# Fitting an antibody to a glutamine amidotransferase domain

The starting design is an antibody Fv that sits against a strand and a nearby helix of its target, a glutamine amidotransferase type-2 domain-containing protein from Pseudomonadota. All structures and binding outcomes here are computed predictions, not measurements.

Target: MCGIIGIVSSDQVNHQIYDGLTVLQHRGQHSAGIATCQDQRLFQKKSIGLVRDIFSSEDMQSLIGNIGIGHVRYPTAGSSGLSEAQPFM

Starting design: VH: EVKLEESGGGLVQPGGSMKLSCAASGFTLSDFAMNWVRQSPEKGLEWVAEIQSFLPIVAIYYAESVKERFTILRDDSKSSVYLQMNSLRAEDTGIYYCSRGIEVGGGILDHGMGVWGAGTTVTVSS VL: DIQMTQSPTSLSASVGETVTITCRTSENVRNFLTWYQQKQGKSPQVLVYNANRLADGVPSRFSGSGSGTQYSLKINSLQPEDFGTYYCQHDYSSQQTFGGGTKLEIK

Structure prediction before any mutation:
Amino acid sequence: MCGIIGIVSSDQVNHQIYDGLTVLQHRGQHSAGIATCQDQRLFQKKSIGLVRDIFSSEDMQSLIGNIGIGHVRYPTAGSSGLSEAQPFM
Amino acid sequence: EVKLEESGGGLVQPGGSMKLSCAASGFTLSDFAMNWVRQSPEKGLEWVAEIQSFLPIVAIYYAESVKERFTILRDDSKSSVYLQMNSLRAEDTGIYYCSRGIEVGGGILDHGMGVWGAGTTVTVSS
Amino acid sequence: DIQMTQSPTSLSASVGETVTITCRTSENVRNFLTWYQQKQGKSPQVLVYNANRLADGVPSRFSGSGSGTQYSLKINSLQPEDFGTYYCQHDYSSQQTFGGGTKLEIK
Repeated sequence: MCGIIGIVSSDQVNHQIYDGLTVLQHRGQHSAGIATCQDQRLFQKKSIGLVRDIFSSEDMQSLIGNIGIGHVRYPTAGSSGLSEAQPFM
Repeated sequence: EVKLEESGGGLVQPGGSMKLSCAASGFTLSDFAMNWVRQSPEKGLEWVAEIQSFLPIVAIYYAESVKERFTILRDDSKSSVYLQMNSLRAEDTGIYYCSRGIEVGGGILDHGMGVWGAGTTVTVSS
Repeated sequence: DIQMTQSPTSLSASVGETVTITCRTSENVRNFLTWYQQKQGKSPQVLVYNANRLADGVPSRFSGSGSGTQYSLKINSLQPEDFGTYYCQHDYSSQQTFGGGTKLEIK
């Protein structure tokens, strides 16, 4: 089961999505992603790991916008390449 | 090994059409932003188009100079990106590169161009 | 569109020297700025992303700096393999642009 959060705001949503994903993520969900939108431009990061380990302060500075989506998921069994949960973007 | 290989370039008359292909290997295509960038002596490097996704969202962007004439396409089952070019003009002449976004510490970023193909040449001339 | 102005357009320097190439943007690009190196007859290769992050495999003599509308690429202790053309690029907006390039020739 994945956790999903979506936020529309007058302000930047990046930290609110991060905080929501931290609450949604539980043991075994080692894949997470955040996508935000500013002026029709999509910004994103996704990776294997815990939300606190994936998204650095610099990543948060790049995830700009007042609309966004976040998810947490179980990694796909047998994932490779990125060490990785693929392809849950 | 991560690789991008462009093909499909050649000589075409003004007003003609051409489809470029970019074969990707060593990574999952839909995980990354994919771009077409062209180069000519007159204009240097010029970004052409981008496709990226955060499924189910797919975002596609075009340079103003090619909007409504070019279409970027992605076929995940063939691990390939395409550029359909219509109504070609002399100023579309150049080397066309396919590029992929940056991978950092096991994470995928949607900005920057970390991997480039060798390019395919398009010449628009009568 | 955000305009990208590189300076100098070209320069010559000796092995062992330190050089700095600059990129000015017409608007704040919030560190969405990437530096590329292109050797004669080859495709570009990434050097620095996010203004100041060194890409994997790039020698530590390369560094990026700057913020807002002004960014720099510094090459310490030039090596013969460093000659070529250097480009900056932003992708802060849906219209991405490259700088005009800086040709670096080694004496």

HC and LC mark the binder's heavy and light chains, each numbered sequentially; residues without a chain label belong to the target.

The heavy chain follows the strand from R41 to S47. HC E50 forms a salt bridge with R41, HC F54 nestles among residues including I34, A35 and I69, and CDR-H3 hydrogen bonds to the strand's backbone. The light chain covers F43 and I64 and reaches the helix at E58. Each step makes swaps in the template, the best design so far.

## Around the target strand

Step 1 pairs HC S53->D with LC Y92->L. The serine's backbone hydrogen bonds to Q44 and K46; the tyrosine bonds to Q38 and rests against I64. With these swaps, the binder may well bind just as before, the prediction suggests, so the template stays. The aspartate keeps the backbone bonds, and the leucine meets F43, perhaps offsetting the lost tyrosine contacts.

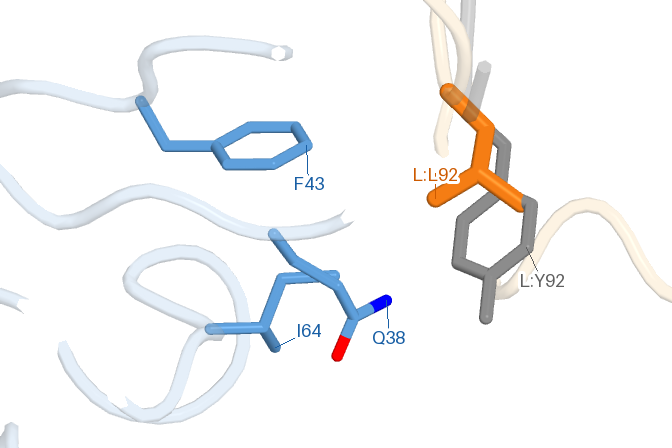
LC Y92->L, with the old side chain gray, the new one orange, and target Q38, F43 and I64 blue. Throughout, dashed lines are the polar contacts of just the one model drawn; the text counts only contacts that most of the models share.

Step 2 repeats HC S53->D with LC F32->N, replacing a ring that lies against F43, S62 and I64. Introducing the pair is predicted to lower binding. The asparagine only grazes F43, and HC L109 leaves K45. Since the aspartate was tolerated before, the missing ring is the likelier cause.

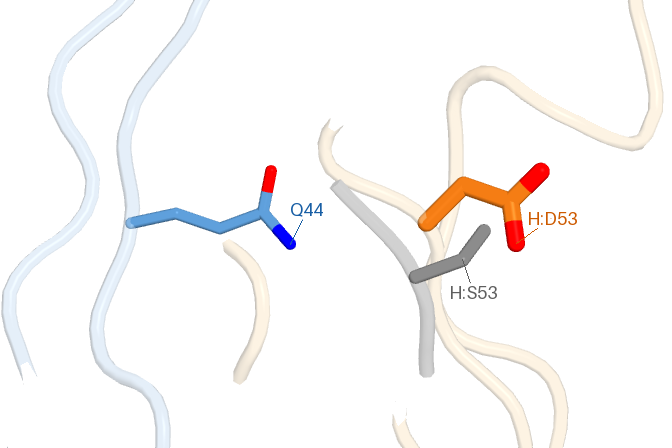
HC S53->D beside target Q44.

Step 3 combines HC S53->N with HC G106->N, where the glycine's backbone bonds to S47. The variant's predicted affinity probably stays level with the template's. Both positions keep their backbone bonds, and HC N106 adds bonds to K45 and the I54 backbone. These may merely replace bonds to water.

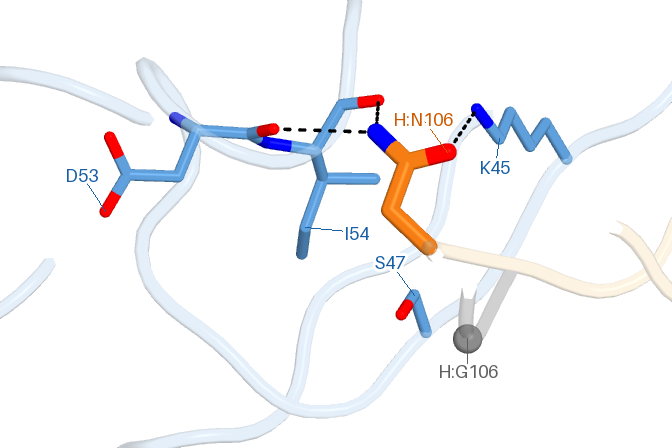
HC G106->N near target K45, S47 and I54, with the old binder laid onto the new pose.

## CDR-H2 and the patch around I34

Step 4 makes HC F54->I and HC L109->M. The phenylalanine spans G33, I34, A35, Q44, K46, I69 and H71; the leucine touches K45. Our model suggests that these swaps hinder recognition. The methionine still meets K45, but the isoleucine reaches only L42 and Q44. A short, branched side chain probably cannot cover the surface that a ring does.

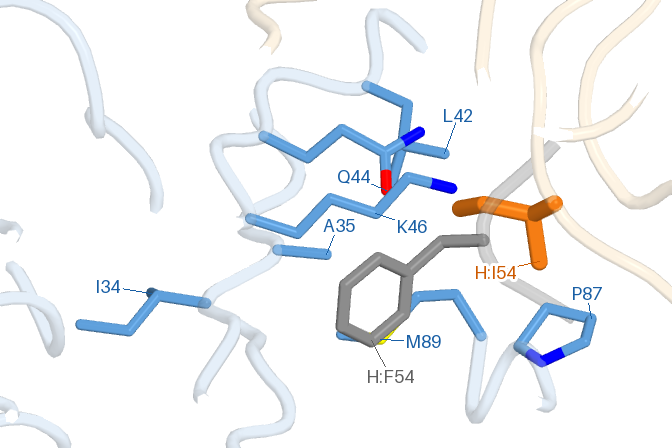
HC F54->I among target I34, A35, L42, Q44 and K46.

Step 5 joins HC F54->I to HC Q52->W, where the glutamine bonds to Q44 and the L42 backbone. This sequence is predicted to bind far more loosely. No reliable pose emerges, so there are no contacts to interpret. Tryptophan may crowd the strand, compounding the loss of the phenylalanine.

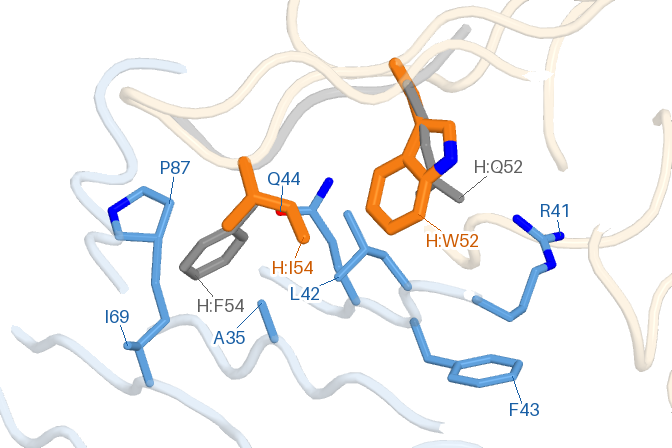
HC F54->I and HC Q52->W with target A35, L42, Q44 and I69.

## The helix side and CDR-H2

Step 6 tries HC H111->T and LC R53->K. The histidine brushes R41 and S62, and the arginine forms a salt bridge with E58. The variant is predicted to bind about as well. The threonine makes no lasting contact, while the lysine keeps the bridge, suggesting that either positive side chain serves.

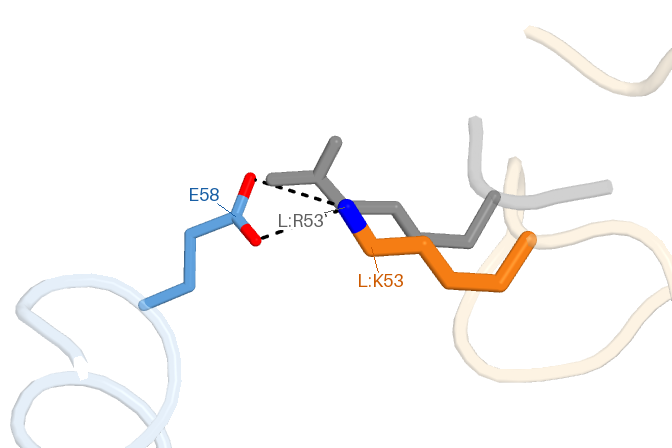
LC R53->K beside target E58.

Step 7 repeats LC R53->K with HC H111->S and HC Q52->N, shortening the glutamine that holds L42 and Q44. With these swaps, the modelled binder may well bind less avidly. The asparagine keeps Q44 but loses L42, the pose shifts, and HC L109 leaves K45. The shorter reach may contribute, though it is not tested alone.

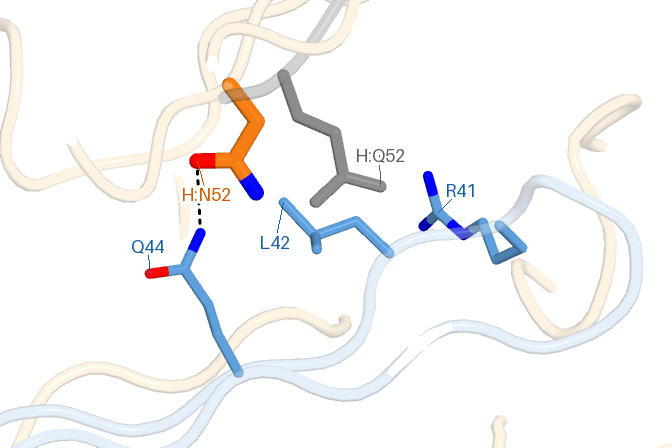
HC Q52->N near target R41, L42 and Q44.

Step 8 makes HC L55->F, HC H111->Y and LC F32->W. Of the old residues, only LC F32 is firmly engaged, against F43, S62 and I64. Introducing these swaps is expected to lower binding sharply. The binder cannot be placed with confidence. The larger rings may overfill the interface together, but none can be singled out.

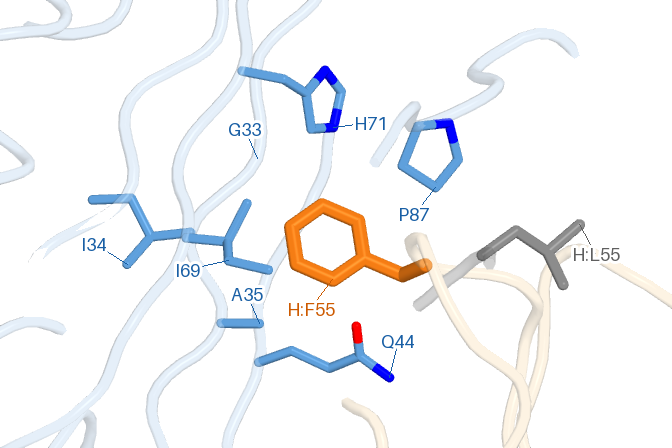
HC L55->F with target I34, Q44, I69 and H71.

## The heavy-chain loops along the strand

Step 9 pairs HC D110->Y with LC S94->L. The aspartate lies against F43 and Q44 and bonds to the Q44 backbone; the serine skims R41. Computed affinity probably stays level with the template's. The tyrosine lies along Q44, K45 and K46, and the leucine meets Q40 and R41, while HC D31 loses its bond to K46. Gains and losses seem to cancel.

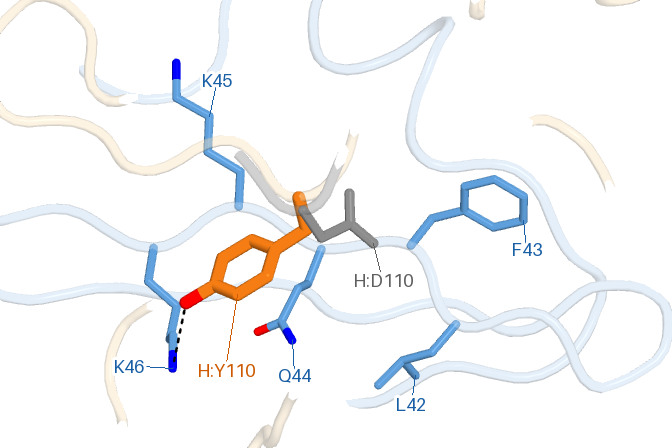
HC D110->Y along target L42 to K46.

Step 10 makes HC P56->D and HC I108->Q. The proline has no stable contact; the isoleucine leans on K46 and pairs with it backbone to backbone. Our model suggests that these swaps enhance recognition, and the variant becomes the template. Contacts at both positions are unchanged, although HC L55 now meets H71 and HC D31 loses its K46 bond. That explains little. Glutamine may suit the charged K46 better, or removing proline may let CDR-H2 settle.

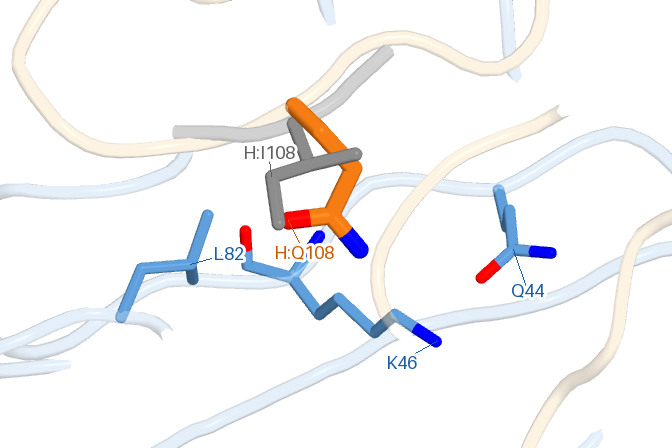
HC I108->Q near target Q44, K46 and L82.

Step 11 combines HC F32->Y, at a position with no steady contact, and HC G106->N, at the glycine that bonds to S47. The sequence is predicted to bind with unchanged tightness and is set aside. The tyrosine stays unengaged, and the asparagine adds a bond to the backbone of target D53. Again, extra hydrogen bonding here seems to bring little.

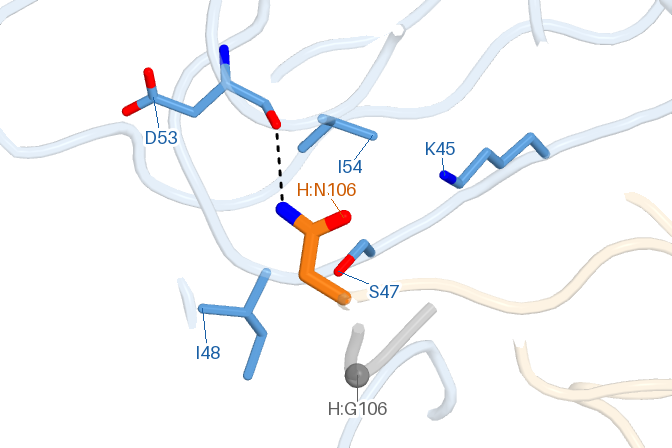
HC G106->N near target K45, S47 and D53.

Step 12 makes HC Q52->T and HC F54->Y, changing the glutamine on L42 and Q44 and the ring on the I34 patch. The variant is predicted to bind about as well, so the template stays. The threonine keeps Q44 but loses L42, and HC D110 loses contacts with F43 and the Q44 backbone. The tyrosine retains most of the ring's packing and adds bonds to G33 and H71, which may compensate.

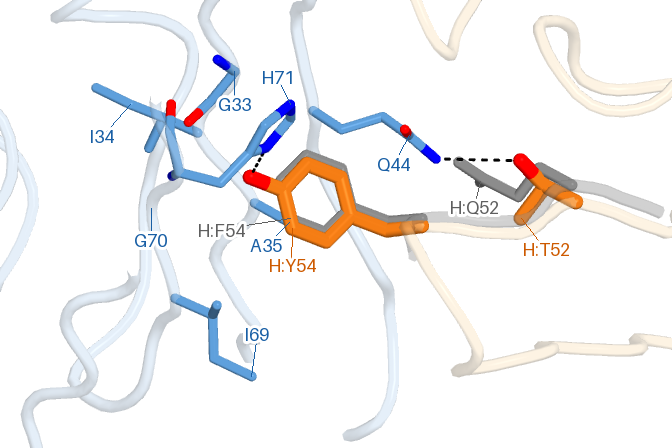
HC F54->Y and HC Q52->T among target G33, I34, Q44 and H71.

Step 13 brings together HC F32->Y, HC A33->V and HC L109->F. Only the leucine has a steady partner, K45. With these swaps, the modelled binder may well bind more avidly, and all are carried forward. The new phenylalanine stretches from K45 to D59 and S62, while LC S93 gains a backbone bond to R41 and HC F54 leaves H71. Bridging strand and helix is a plausible benefit, though the CDR-H1 swaps could help indirectly.

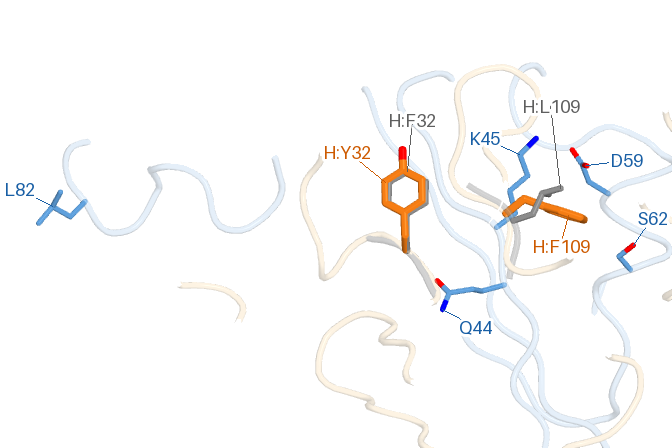
HC L109->F and HC F32->Y with target K45, D59 and S62.

Step 14 tries HC D110->G and LC Y92->T. The aspartate sits against F43 and Q44; the tyrosine holds Q38 and I64. Introducing the pair is predicted to lower binding. Glycine keeps only the backbone pairing with Q44, and threonine scarcely reaches R41 and F43. Lost side-chain packing probably outweighs gains elsewhere, which include a salt bridge from LC D91 to R41.

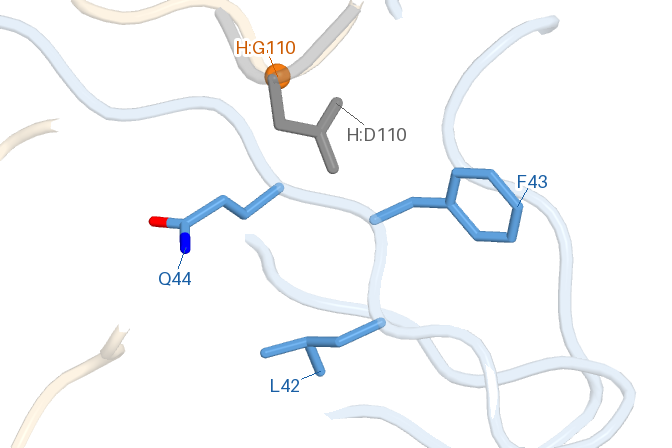
HC D110->G beside target L42, F43 and Q44.

Step 15 changes the same aspartate with HC D110->N and adds HC G112->A, where the glycine has no steady partner. Predicted affinity probably rises above the template's, making this the new template. The asparagine keeps the F43 and Q44 contacts and adds a bond to the L42 backbone. LC D91 bridges to R41 and HC F54 regains H71, while HC F109 leaves D59. Unlike aspartate, an amide can donate a hydrogen bond to a backbone carbonyl, which may explain the gain. The alanine stays unengaged but could stiffen the loop.

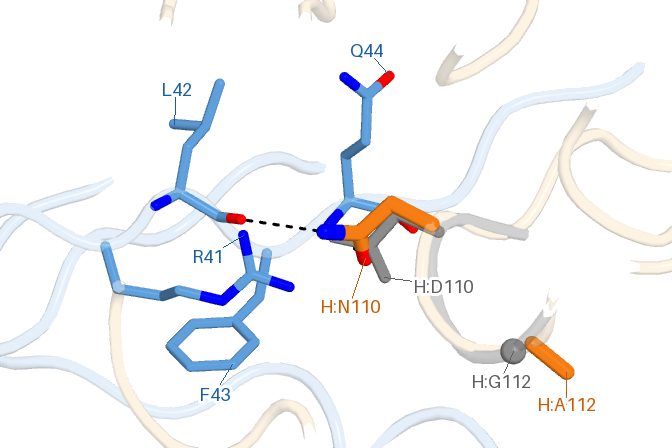
HC D110->N and HC G112->A along target R41 to Q44.

## The light chain's charged contacts

Step 16 makes HC I57->L and LC R53->L. The isoleucine grazes I69; in this template the arginine rests on E58 and forms a salt bridge with D59. Our model suggests that these swaps hinder recognition. Both leucines keep the old neighbors I69 and E58, but the bridge disappears. The acidic helix probably prefers a positive partner.

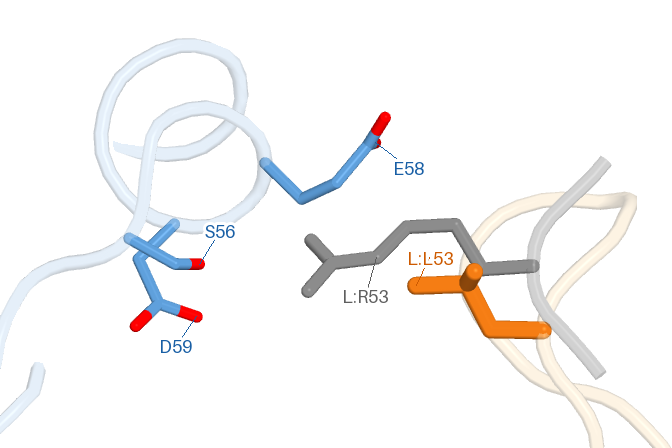
LC R53->L near target S56, E58 and D59.

Step 17 combines HC H111->T, LC D91->G and LC S94->A. The histidine now lies against F43, the aspartate bridges to R41, and the serine brushes R41. The sequence is predicted to bind more loosely. Threonine and alanine preserve their positions' contacts, but glycine keeps only a backbone bond to R41. The lost charge pair is a likely contributor, although CDR-H3 also gives up contacts with K46 and F43.

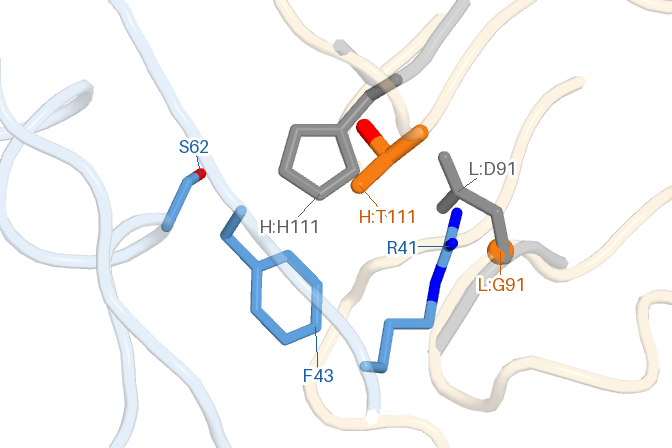
HC H111->T and LC D91->G with target R41, F43 and S62.

## The whole interface

The best design is the template from step 15, predicted to bind far better than the start, with a confidently modelled interface. It carries HC F32->Y, HC A33->V, HC P56->D, HC I108->Q, HC L109->F, HC D110->N and HC G112->A.

Final design: VH: EVKLEESGGGLVQPGGSMKLSCAASGFTLSDYVMNWVRQSPEKGLEWVAEIQSFLDIVAIYYAESVKERFTILRDDSKSSVYLQMNSLRAEDTGIYYCSRGIEVGGGQFNHAMGVWGAGTTVTVSS VL: DIQMTQSPTSLSASVGETVTITCRTSENVRNFLTWYQQKQGKSPQVLVYNANRLADGVPSRFSGSGSGTQYSLKINSLQPEDFGTYYCQHDYSSQQTFGGGTKLEIK

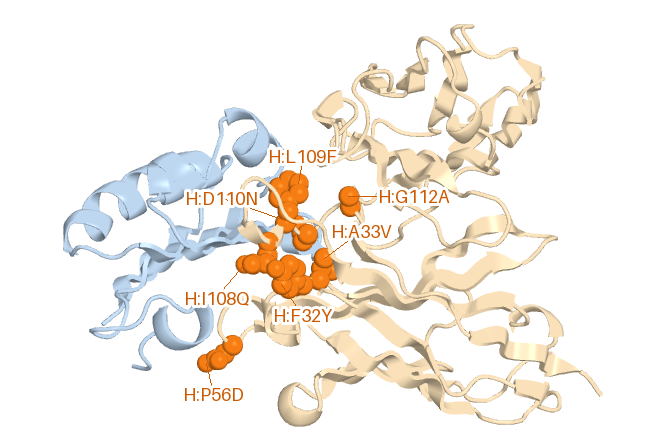
The final complex, with the target pale blue, the binder pale orange, and side chains that differ from the start as orange spheres.

The predictions favor a binder that follows the target strand with hydrogen bonds, using amides at HC 52 and HC 110 and the backbone of HC Q108. Around the strand they favor aromatic rings: phenylalanine or perhaps tyrosine at HC 54 on the I34 patch, phenylalanine at HC 109 between K45 and S62, and phenylalanine at LC 32 over F43 and I64. They also favor matched charges, with a positive residue at LC 53 facing E58 and D59, and acids at HC 50 and LC 91 beside R41.

Because the swaps come in groups, each preference is an inference. The predictions argue against shrinking the rings at HC 54 and LC 32, stripping HC 110 to glycine, or removing the light chain's salt bridges. The poorest predicted binders carry tryptophan at HC 52 or LC 32 among their swaps, so added bulk there is best avoided.